Side-chain recognition in a minibinder for ribosomal protein uL16

The target is uL16, a protein of the large ribosomal subunit. Its site combines an arginine-rich helix with neighboring strands and loops that expose aliphatic, proline and aromatic side chains.

Target sequence: MLSPKRTKFRKQHKGRIHGPAKAGTSLNFGAYGLKAMEPERLNAREIEAARRAITRHMKRAGRVWIRIFPDVPVSKKPAEVRMGSGKGAPEFWVAKVKPGRILFEIDGVDLETAKEAMRLGQAKLSINTKFIARTV

Starting sequence of the 78-residue binder: MSLLERHVTAFLDDFLGDDPEFEDEWDIEDFGESLRLFVEAFVRRQGASEAELRGYLARAAERFEAFARRKREELRAQ

This is the structural model for those sequences.
């Protein structure tokens, strides 16, 4: 009876994000970036945790830009919604991310610092990412 | 309550309710700037007027000030 562990519905949620990103796929601000390599819904806490990890590693040196914002509200009803529940308020927010979308940009630090900062930021996220550097 | 107001209220509750750890006051203020940017980006995307945006940013600032005061107290207790 209580055996939902065998369902794969969580993977199916990611399937609603179709195709590669068409906007926000190149560096606009910094020399280095962190690019999403798979589709996902990133919540505000994930994005902020990644931002803080990046900023802390850079020890406030340089600059950090957030290129993705959690602008899709999600209602987090703990069980399937009963008909009489009414519409619940959103409990958290997500950004819908497509592969190729730039998540963060940084500048004002050397390459080795930038790589490690972005690695620590990626560790806070639930998706594979790619470190990129501006082509001169 | 409008849908936008519900969404902004829920966002503030979610973002501030996670209660992260901070290393110093700079870290607290940096967190507040992030909150402001998220609220601004969302409210502008919904097509709000400049007056509505100012109202939501003021609410976010009020909520953040209460949060920040508590977090500063926690830092001093370390």
């Amino acid at each position: 009876m209580l055996s939902p562990k065998r369902t794969k519905f969580r993977k199916q949620h990611k399937g609603r994000i179709h195709g590669p990103a068409k906007a926000g796929t190149s560096l606009n601000f910094g020399a280095y970036g962190l690019k999403a390599m798979e589709p996902e819904r990133l919540n505000a806490r994930e994005i902020e945790a990644a931002r803080r990890a990046i900023t802390r590693h850079m020890k406030r040196a340089g600059r950090v830009w957030i290129r993705i914002f959690p602008d899709v509200p999600v209602s987090k009803k703990p069980a399937e919604v009963r008909m009489g529940s009414g519409k619940g308020a959103p409990e958290f927010w997500v950004a819908k991310v497509k592969p190729g979308r730039i998540l963060f940009e940084i500048d004002g630090v050397d390459l080795e610092t930038a790589k490690e900062a972005m690695r620590l930021g990626q560790a806070k996220l639930s998706i594979n990412t790619k470190f990129i550097a501006r082509t001169v | 309550m409008s849908l936008l107001e519900r969404h902004v209220t829920a966002f503030l509750d979610d973002f501030l309710g996670d209660d992260p750890e901070f290393e110093d006051e700079w870290d607290i203020e940096d967190f507040g700037e992030s909150l402001r940017l998220f609220v601004e980006a969302f409210v502008r995307r919904q097509g709000a007027s400049e007056a509505e945006l100012r109202g939501y940013l003021a609410r976010a600032a009020e909520r953040f000030e209460a949060f920040a005061r508590r977090k500063r107290e926690e830092l001093r207790a370390q």

The binder meets this site with two helices and the loop between them. Its F11, F15, F31, F38 and F42 lie against a surface that includes target A44, I47, E48, F69, P70 and W93, while its acidic residues face target R45, R51, R52, R56 and R60. All structures and binding effects described here are computed, not measured. Each variant makes an edit to the parent sequence, meaning the highest-ranked binder up to that point.

F22H, in the binder's loop, scores below the parent sequence. F22 rests against target R52, and with histidine in its place the calculation finds no reliable bound arrangement. The smaller, more polar ring may be a less suitable cover for the arginine side chain.

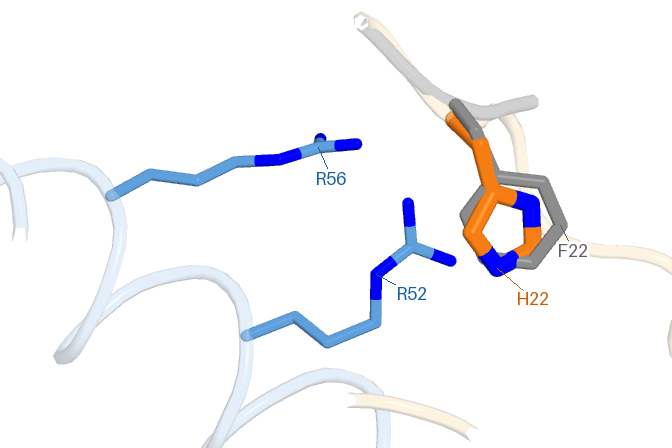
F22H is laid onto the earlier design's pose, with the old side chain in gray, the new one in orange and target R52 and R56 in blue. Dashes in these pictures mark polar contacts in a single prediction; the text goes by what most predictions agree on, which may be fewer bonds.

F38L, in the second helix, is disfavored by the calculation. F38 sits among target I47, I66, F69 and P70, whereas the leucine variant cannot be placed with confidence. Leucine preserves hydrophobic character, so this patch probably also calls for the reach or flat shape of the ring.

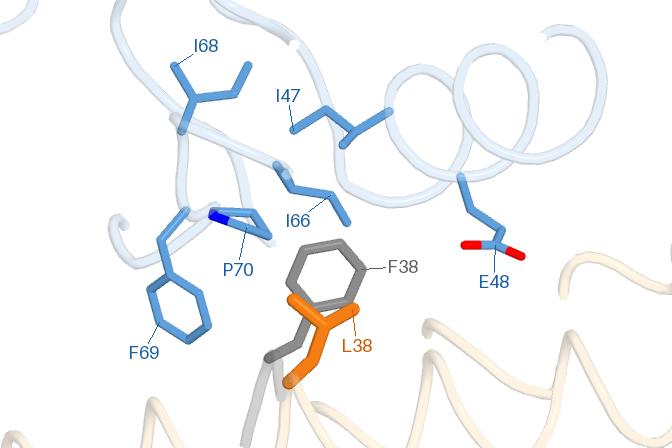
F38L is shown with target I47, E48, I66, I68, F69 and P70.

D30E, also in the second helix, ranks far higher and becomes part of the parent sequence. D30 forms a salt bridge with target R51, while the longer E30 only grazes target R51 and T55. Elsewhere, binder S34 exchanges packing against target R51 for a hydrogen bond to it, binder P20 meets target R52, and binder L37 meets target F69. Binder D27 loses its salt bridge to target R52. The benefit may come from this wider adjustment, since the glutamate's own contacts do not explain it.

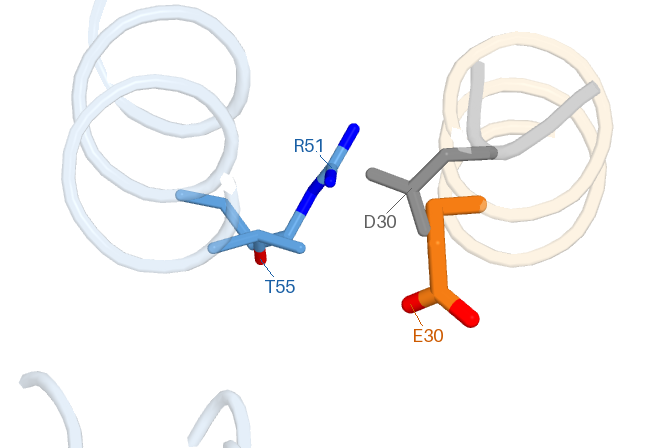
D30E is shown with target R51 and T55.

F11L, in the first helix, gives a poorer predicted binder. F11 spans target A44 and W93, but leucine retains only the contact with W93. The larger ring appears useful because it reaches both the target's helix and the tryptophan beside it.

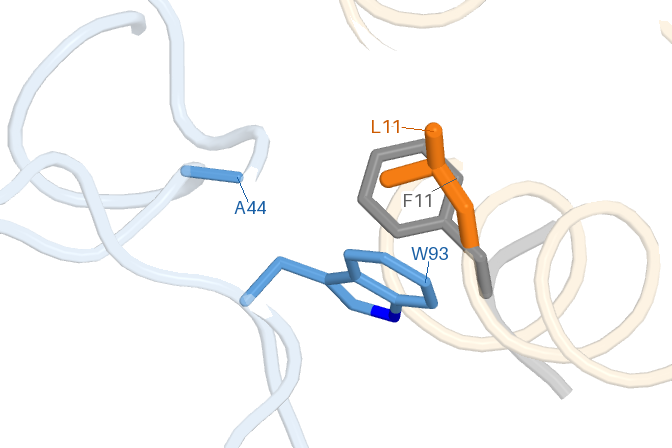
F11L is shown with target A44 and W93.

A10S, in the first helix, leaves the ranking about the same and is not kept. A10 lightly brushes target P90 and W93, and serine sits more closely against W93. Meanwhile binder D14 loses a backbone hydrogen bond with target R45, and binder F38 loses contact with target A44. These small gains and losses may offset one another.

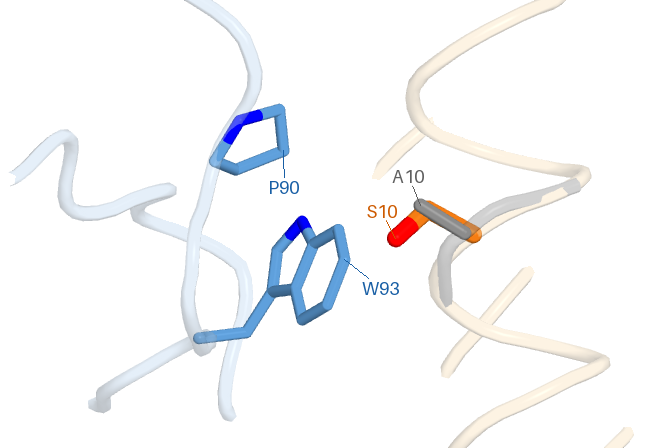
A10S is shown with target P90 and W93.

R45H, in the binder's second helix, is predicted to be harmful. The binder's arginine lies along target D71 and V72, while histidine reaches only D71. Histidine is shorter and mostly uncharged at neutral pH, so it plausibly gives up both coverage and attraction to the aspartate.

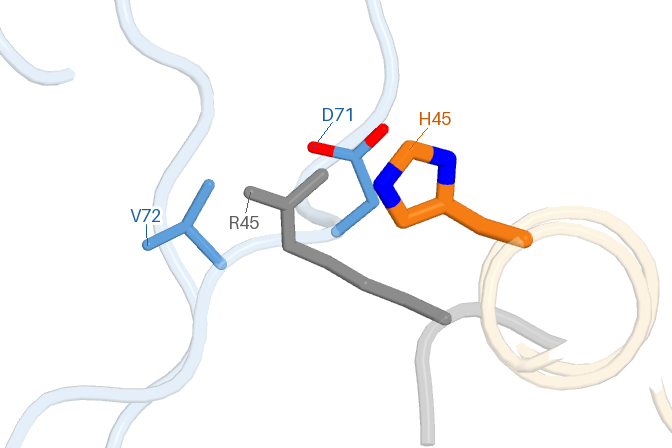
The binder edit R45H is shown with target D71 and V72.

L3M, near the start of the first helix, scores level with the parent sequence, which keeps its leucine. Neither side chain makes a lasting contact with the target. Binder P20 loses its packing against target R52 with little apparent cost. The result is consistent with a conservative exchange outside the interface.

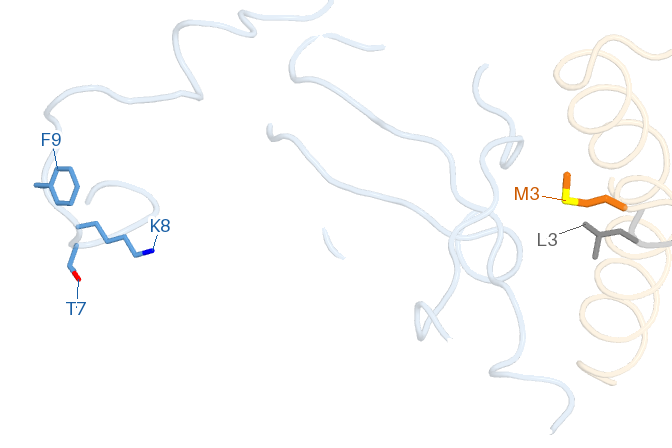
L3M is shown with target T7, K8 and F9.

F15E, in the first helix, scores far below the parent sequence. F15 lies against target A44 and E48, and the glutamate variant has no dependable pose. The edit removes a broad nonpolar surface and would put a negative charge beside target E48. Lost packing, repulsion and the cost of burying a carboxylate could all contribute.

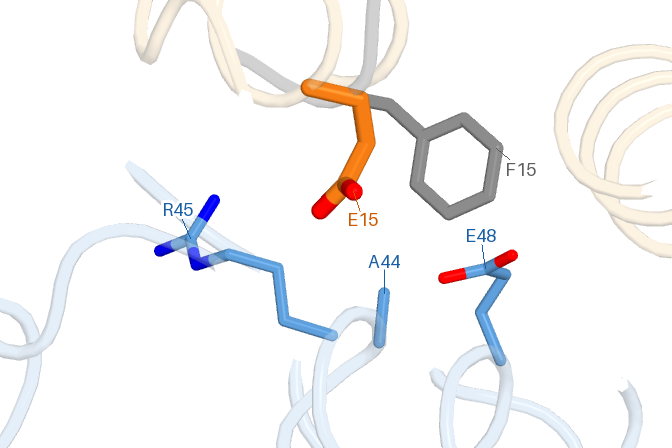
F15E is shown with target A44, R45 and E48.

The calculation strongly disfavors D27Q, early in the second helix. D27 forms a salt bridge with target R56, whereas neutral glutamine makes only glancing contact with target R52 and R56. The binder's loop also loosens: P20 leaves target R52, E21 loses its backbone hydrogen bond with target R56, and E23 no longer lies against that arginine. A salt bridge gained between binder E30 and target R51 does not compensate. The charge of D27 may hold R56 where the loop can engage it.

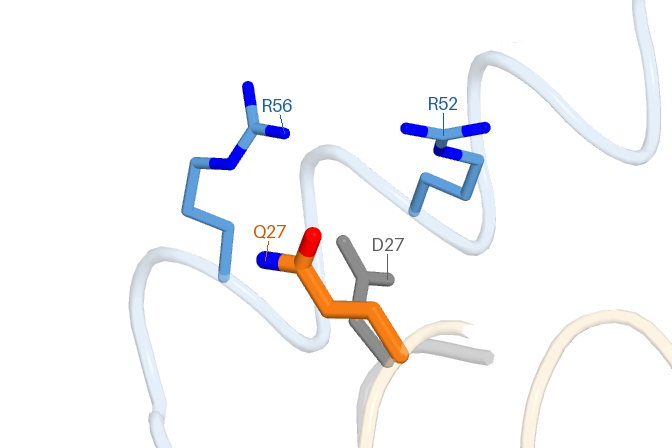
D27Q is shown with target R52 and R56.

F15H ranks far lower than the parent sequence. Where phenylalanine covers target A44 and E48, histidine scarcely reaches A44, and the binder shifts on the target. Binder F11 loses contact with target A44, and hydrogen bonds disappear between binder D14 and target R45 and between binder S34 and target R51. Taken with F15E, this suggests that position 15 needs a large nonpolar side chain to seat the binder, and that a polar ring is insufficient.

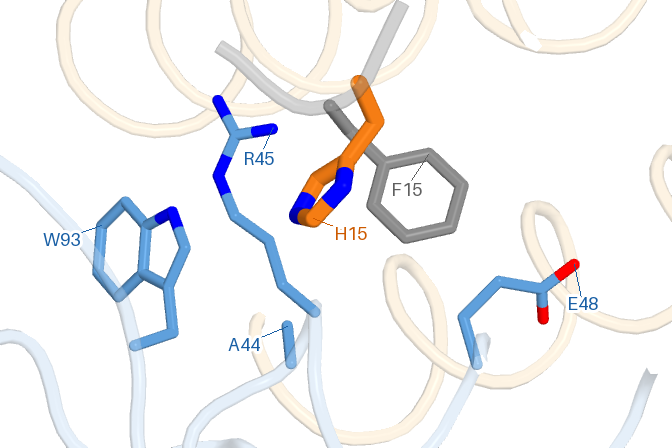
F15H is shown with target A44, R45, E48 and W93.

F31G, in the second helix, is a much poorer predicted binder. F31 presses against target E48, and without it no bound arrangement is predicted with confidence. Glycine removes the entire side chain and also tends to destabilize helices, so the loss could reflect the interface, the binder's own fold, or both.

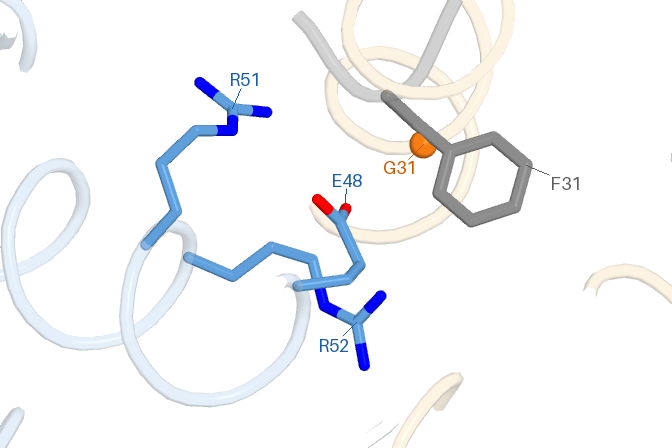
F31G is shown with target E48, R51 and R52.

F42M, farther along the second helix, is strongly favored by the calculation and joins D30E in the parent sequence. F42 contacts target W93, and methionine keeps that contact while also reaching target P70. On the first helix, binder H7 gains packing and a hydrogen bond with target E91, plus a backbone hydrogen bond with target W93. The flexible, unbranched methionine may fit between the proline and tryptophan more readily than a rigid ring, allowing H7 to settle against the target.

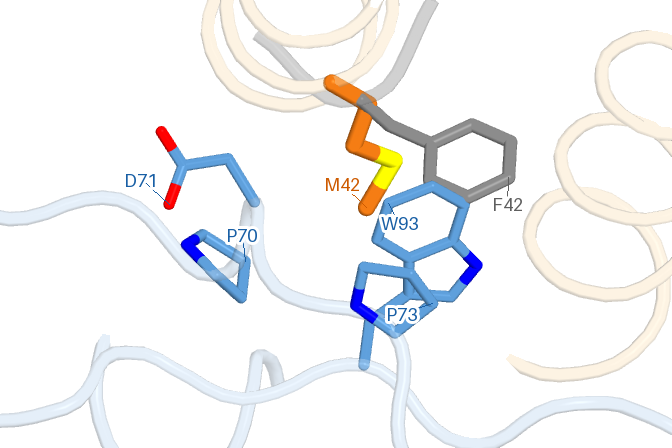
F42M is shown with target P70, D71, P73 and W93.

M42L scores below this new parent sequence. Leucine keeps the contact with target W93 but loses target P70, and the interactions that binder H7 gained with methionine disappear. Binder A10 picks up a contact with W93, which does not make up the difference. Since leucine and methionine are similar in volume, shape and reach probably matter more here than bulk.

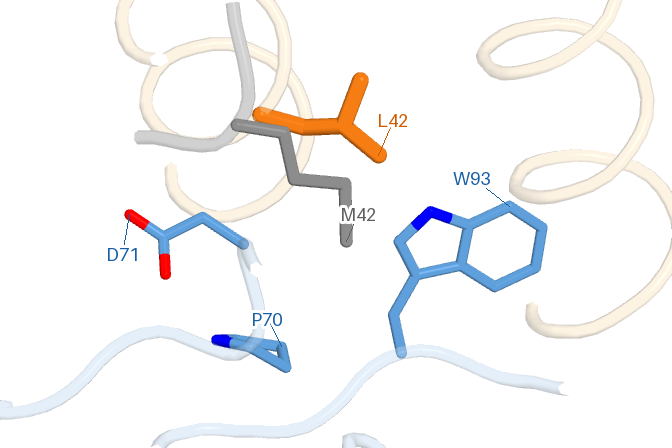
M42L is shown with target P70, D71 and W93.

A10S, now on the D30E+F42M background, again makes little difference to the ranking and is not carried forward. Alanine only skims target E91, while serine rests against target P90. Position 10 seems to lie at the rim of the site, where either small side chain is acceptable.

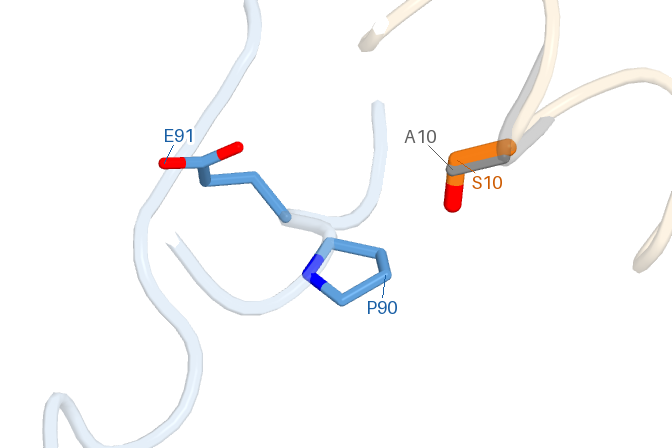
A10S is shown with target P90 and E91.

M42V ranks lower than the parent sequence. Valine touches target W93 without reaching target P70. Binder H7 loses its contacts with target E91 and its backbone hydrogen bond with W93, although it now meets target P90, and binder F38 meets target I66. Phenylalanine, leucine and valine all miss P70 from position 42, which supports the idea that a long, unbranched side chain suits this space.

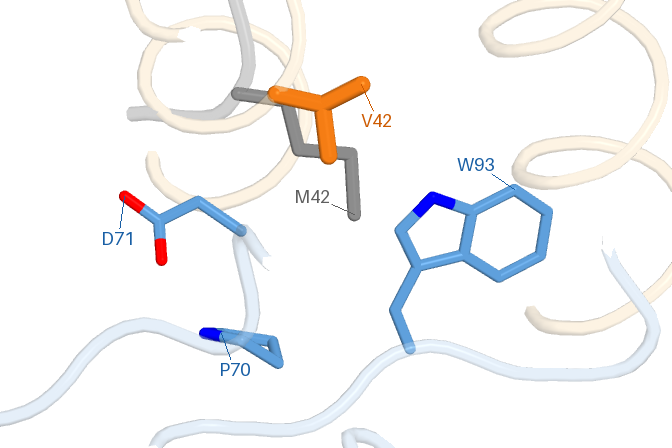
M42V is shown with target P70, D71 and W93.

W26Q, near the start of the second helix, is predicted to be harmless but brings no clear gain, so the tryptophan stays. W26 lies against target T55 and R60, and glutamine keeps only R60. Binder E30 gains packing and a salt bridge with R60, which may compensate for the lost ring. A large aromatic residue at an interface can therefore be replaceable.

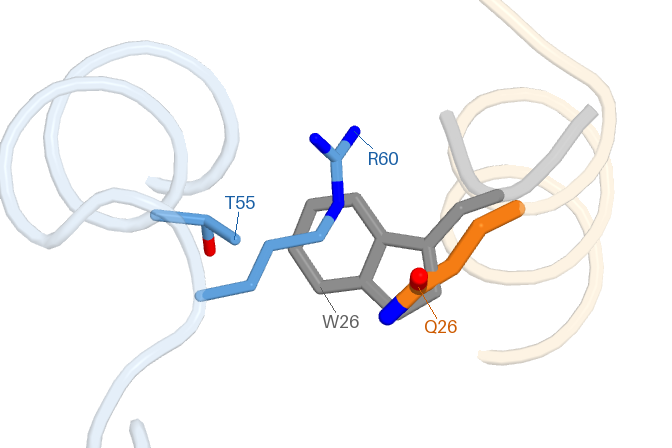
W26Q is shown with target T55 and R60.

With F38V, the binder scores far below the parent sequence. F38 contacts target A44, I47, F69 and P70 in the parent sequence, while the valine variant has no trustworthy placement. Valine is probably too short to fill this patch, and its branching near the backbone is also unfavorable in a helix. Together with F38L, the result points to a need for the full aromatic side chain.

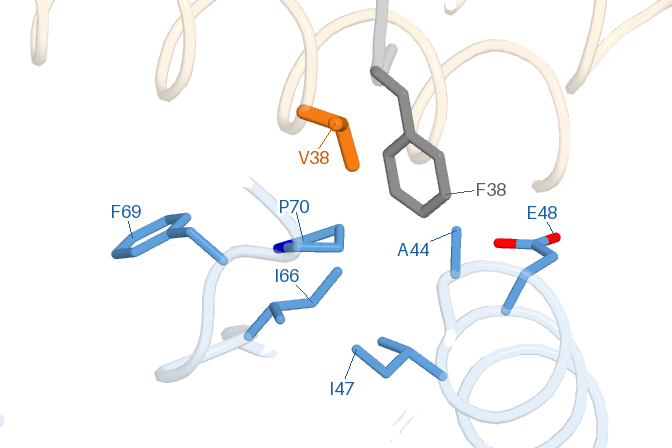
F38V is shown with target A44, I47, E48, I66, F69 and P70.

S34T, in the second helix, ranks about even with the parent sequence and is not adopted. Serine forms hydrogen bonds with target E48 and R51. Threonine keeps the bond to R51, loses the one to E48 and adds packing against target I66, while binder D24 loses its salt bridge to target R60. The added nonpolar contact may roughly balance the polar losses.

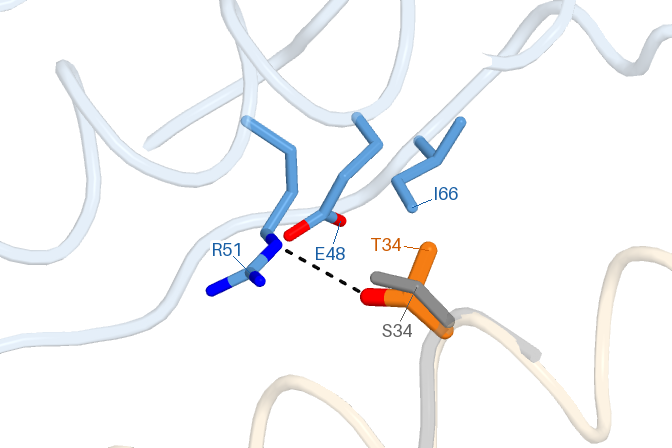
S34T is shown with target E48, R51 and I66.

The best design overall is D30E+F42M, which ranks far above the starting binder and has a confidently predicted interface. In its model, binder E30 forms a salt bridge with target R51, and binder D27 pairs with both target R52 and R56. The bridges to R51 and R52 are absent when D30E is first introduced, so individual surface salt bridges deserve cautious interpretation.

Final binder sequence: MSLLERHVTAFLDDFLGDDPEFEDEWDIEEFGESLRLFVEAMVRRQGASEAELRGYLARAAERFEAFARRKREELRAQ

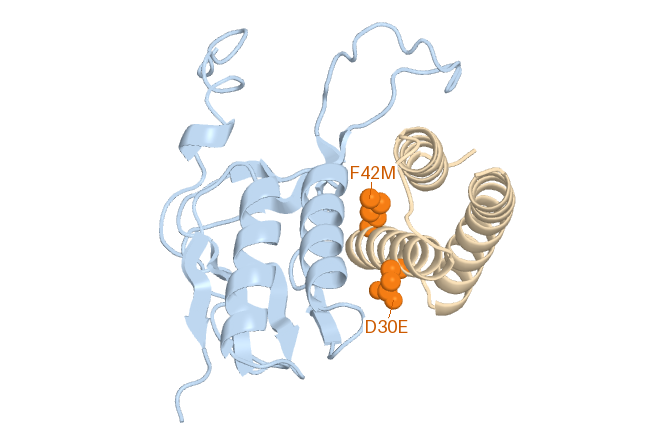
The whole final complex is shown with the target in pale blue, the binder in pale orange and the side chains changed by D30E+F42M as orange spheres.

For this site on uL16, the predictions favor a closely fitted nonpolar core bordered by acidic residues. Phenylalanine is preferred at binder positions 11, 15, 31 and 38, which together cover target A44, I47, E48, F69, P70 and W93, and it is also preferred to histidine at loop position 22. Binder position 42 does best with flexible methionine, which reaches target P70 and W93 and is accompanied by hydrogen bonds from binder H7. Facing the target's arginines, the calculation favors a negative charge at binder position 27 and glutamate over aspartate at 30, while binder position 45 is better served by arginine than histidine opposite target D71.

Binder positions 3, 10, 26 and 34 tolerate the replacements tried. The edits to avoid, on these predictions, are those that shrink the phenylalanines of the final core or make them polar, neutralize binder D27, shorten binder R45, or put a rigid or branched side chain at position 42.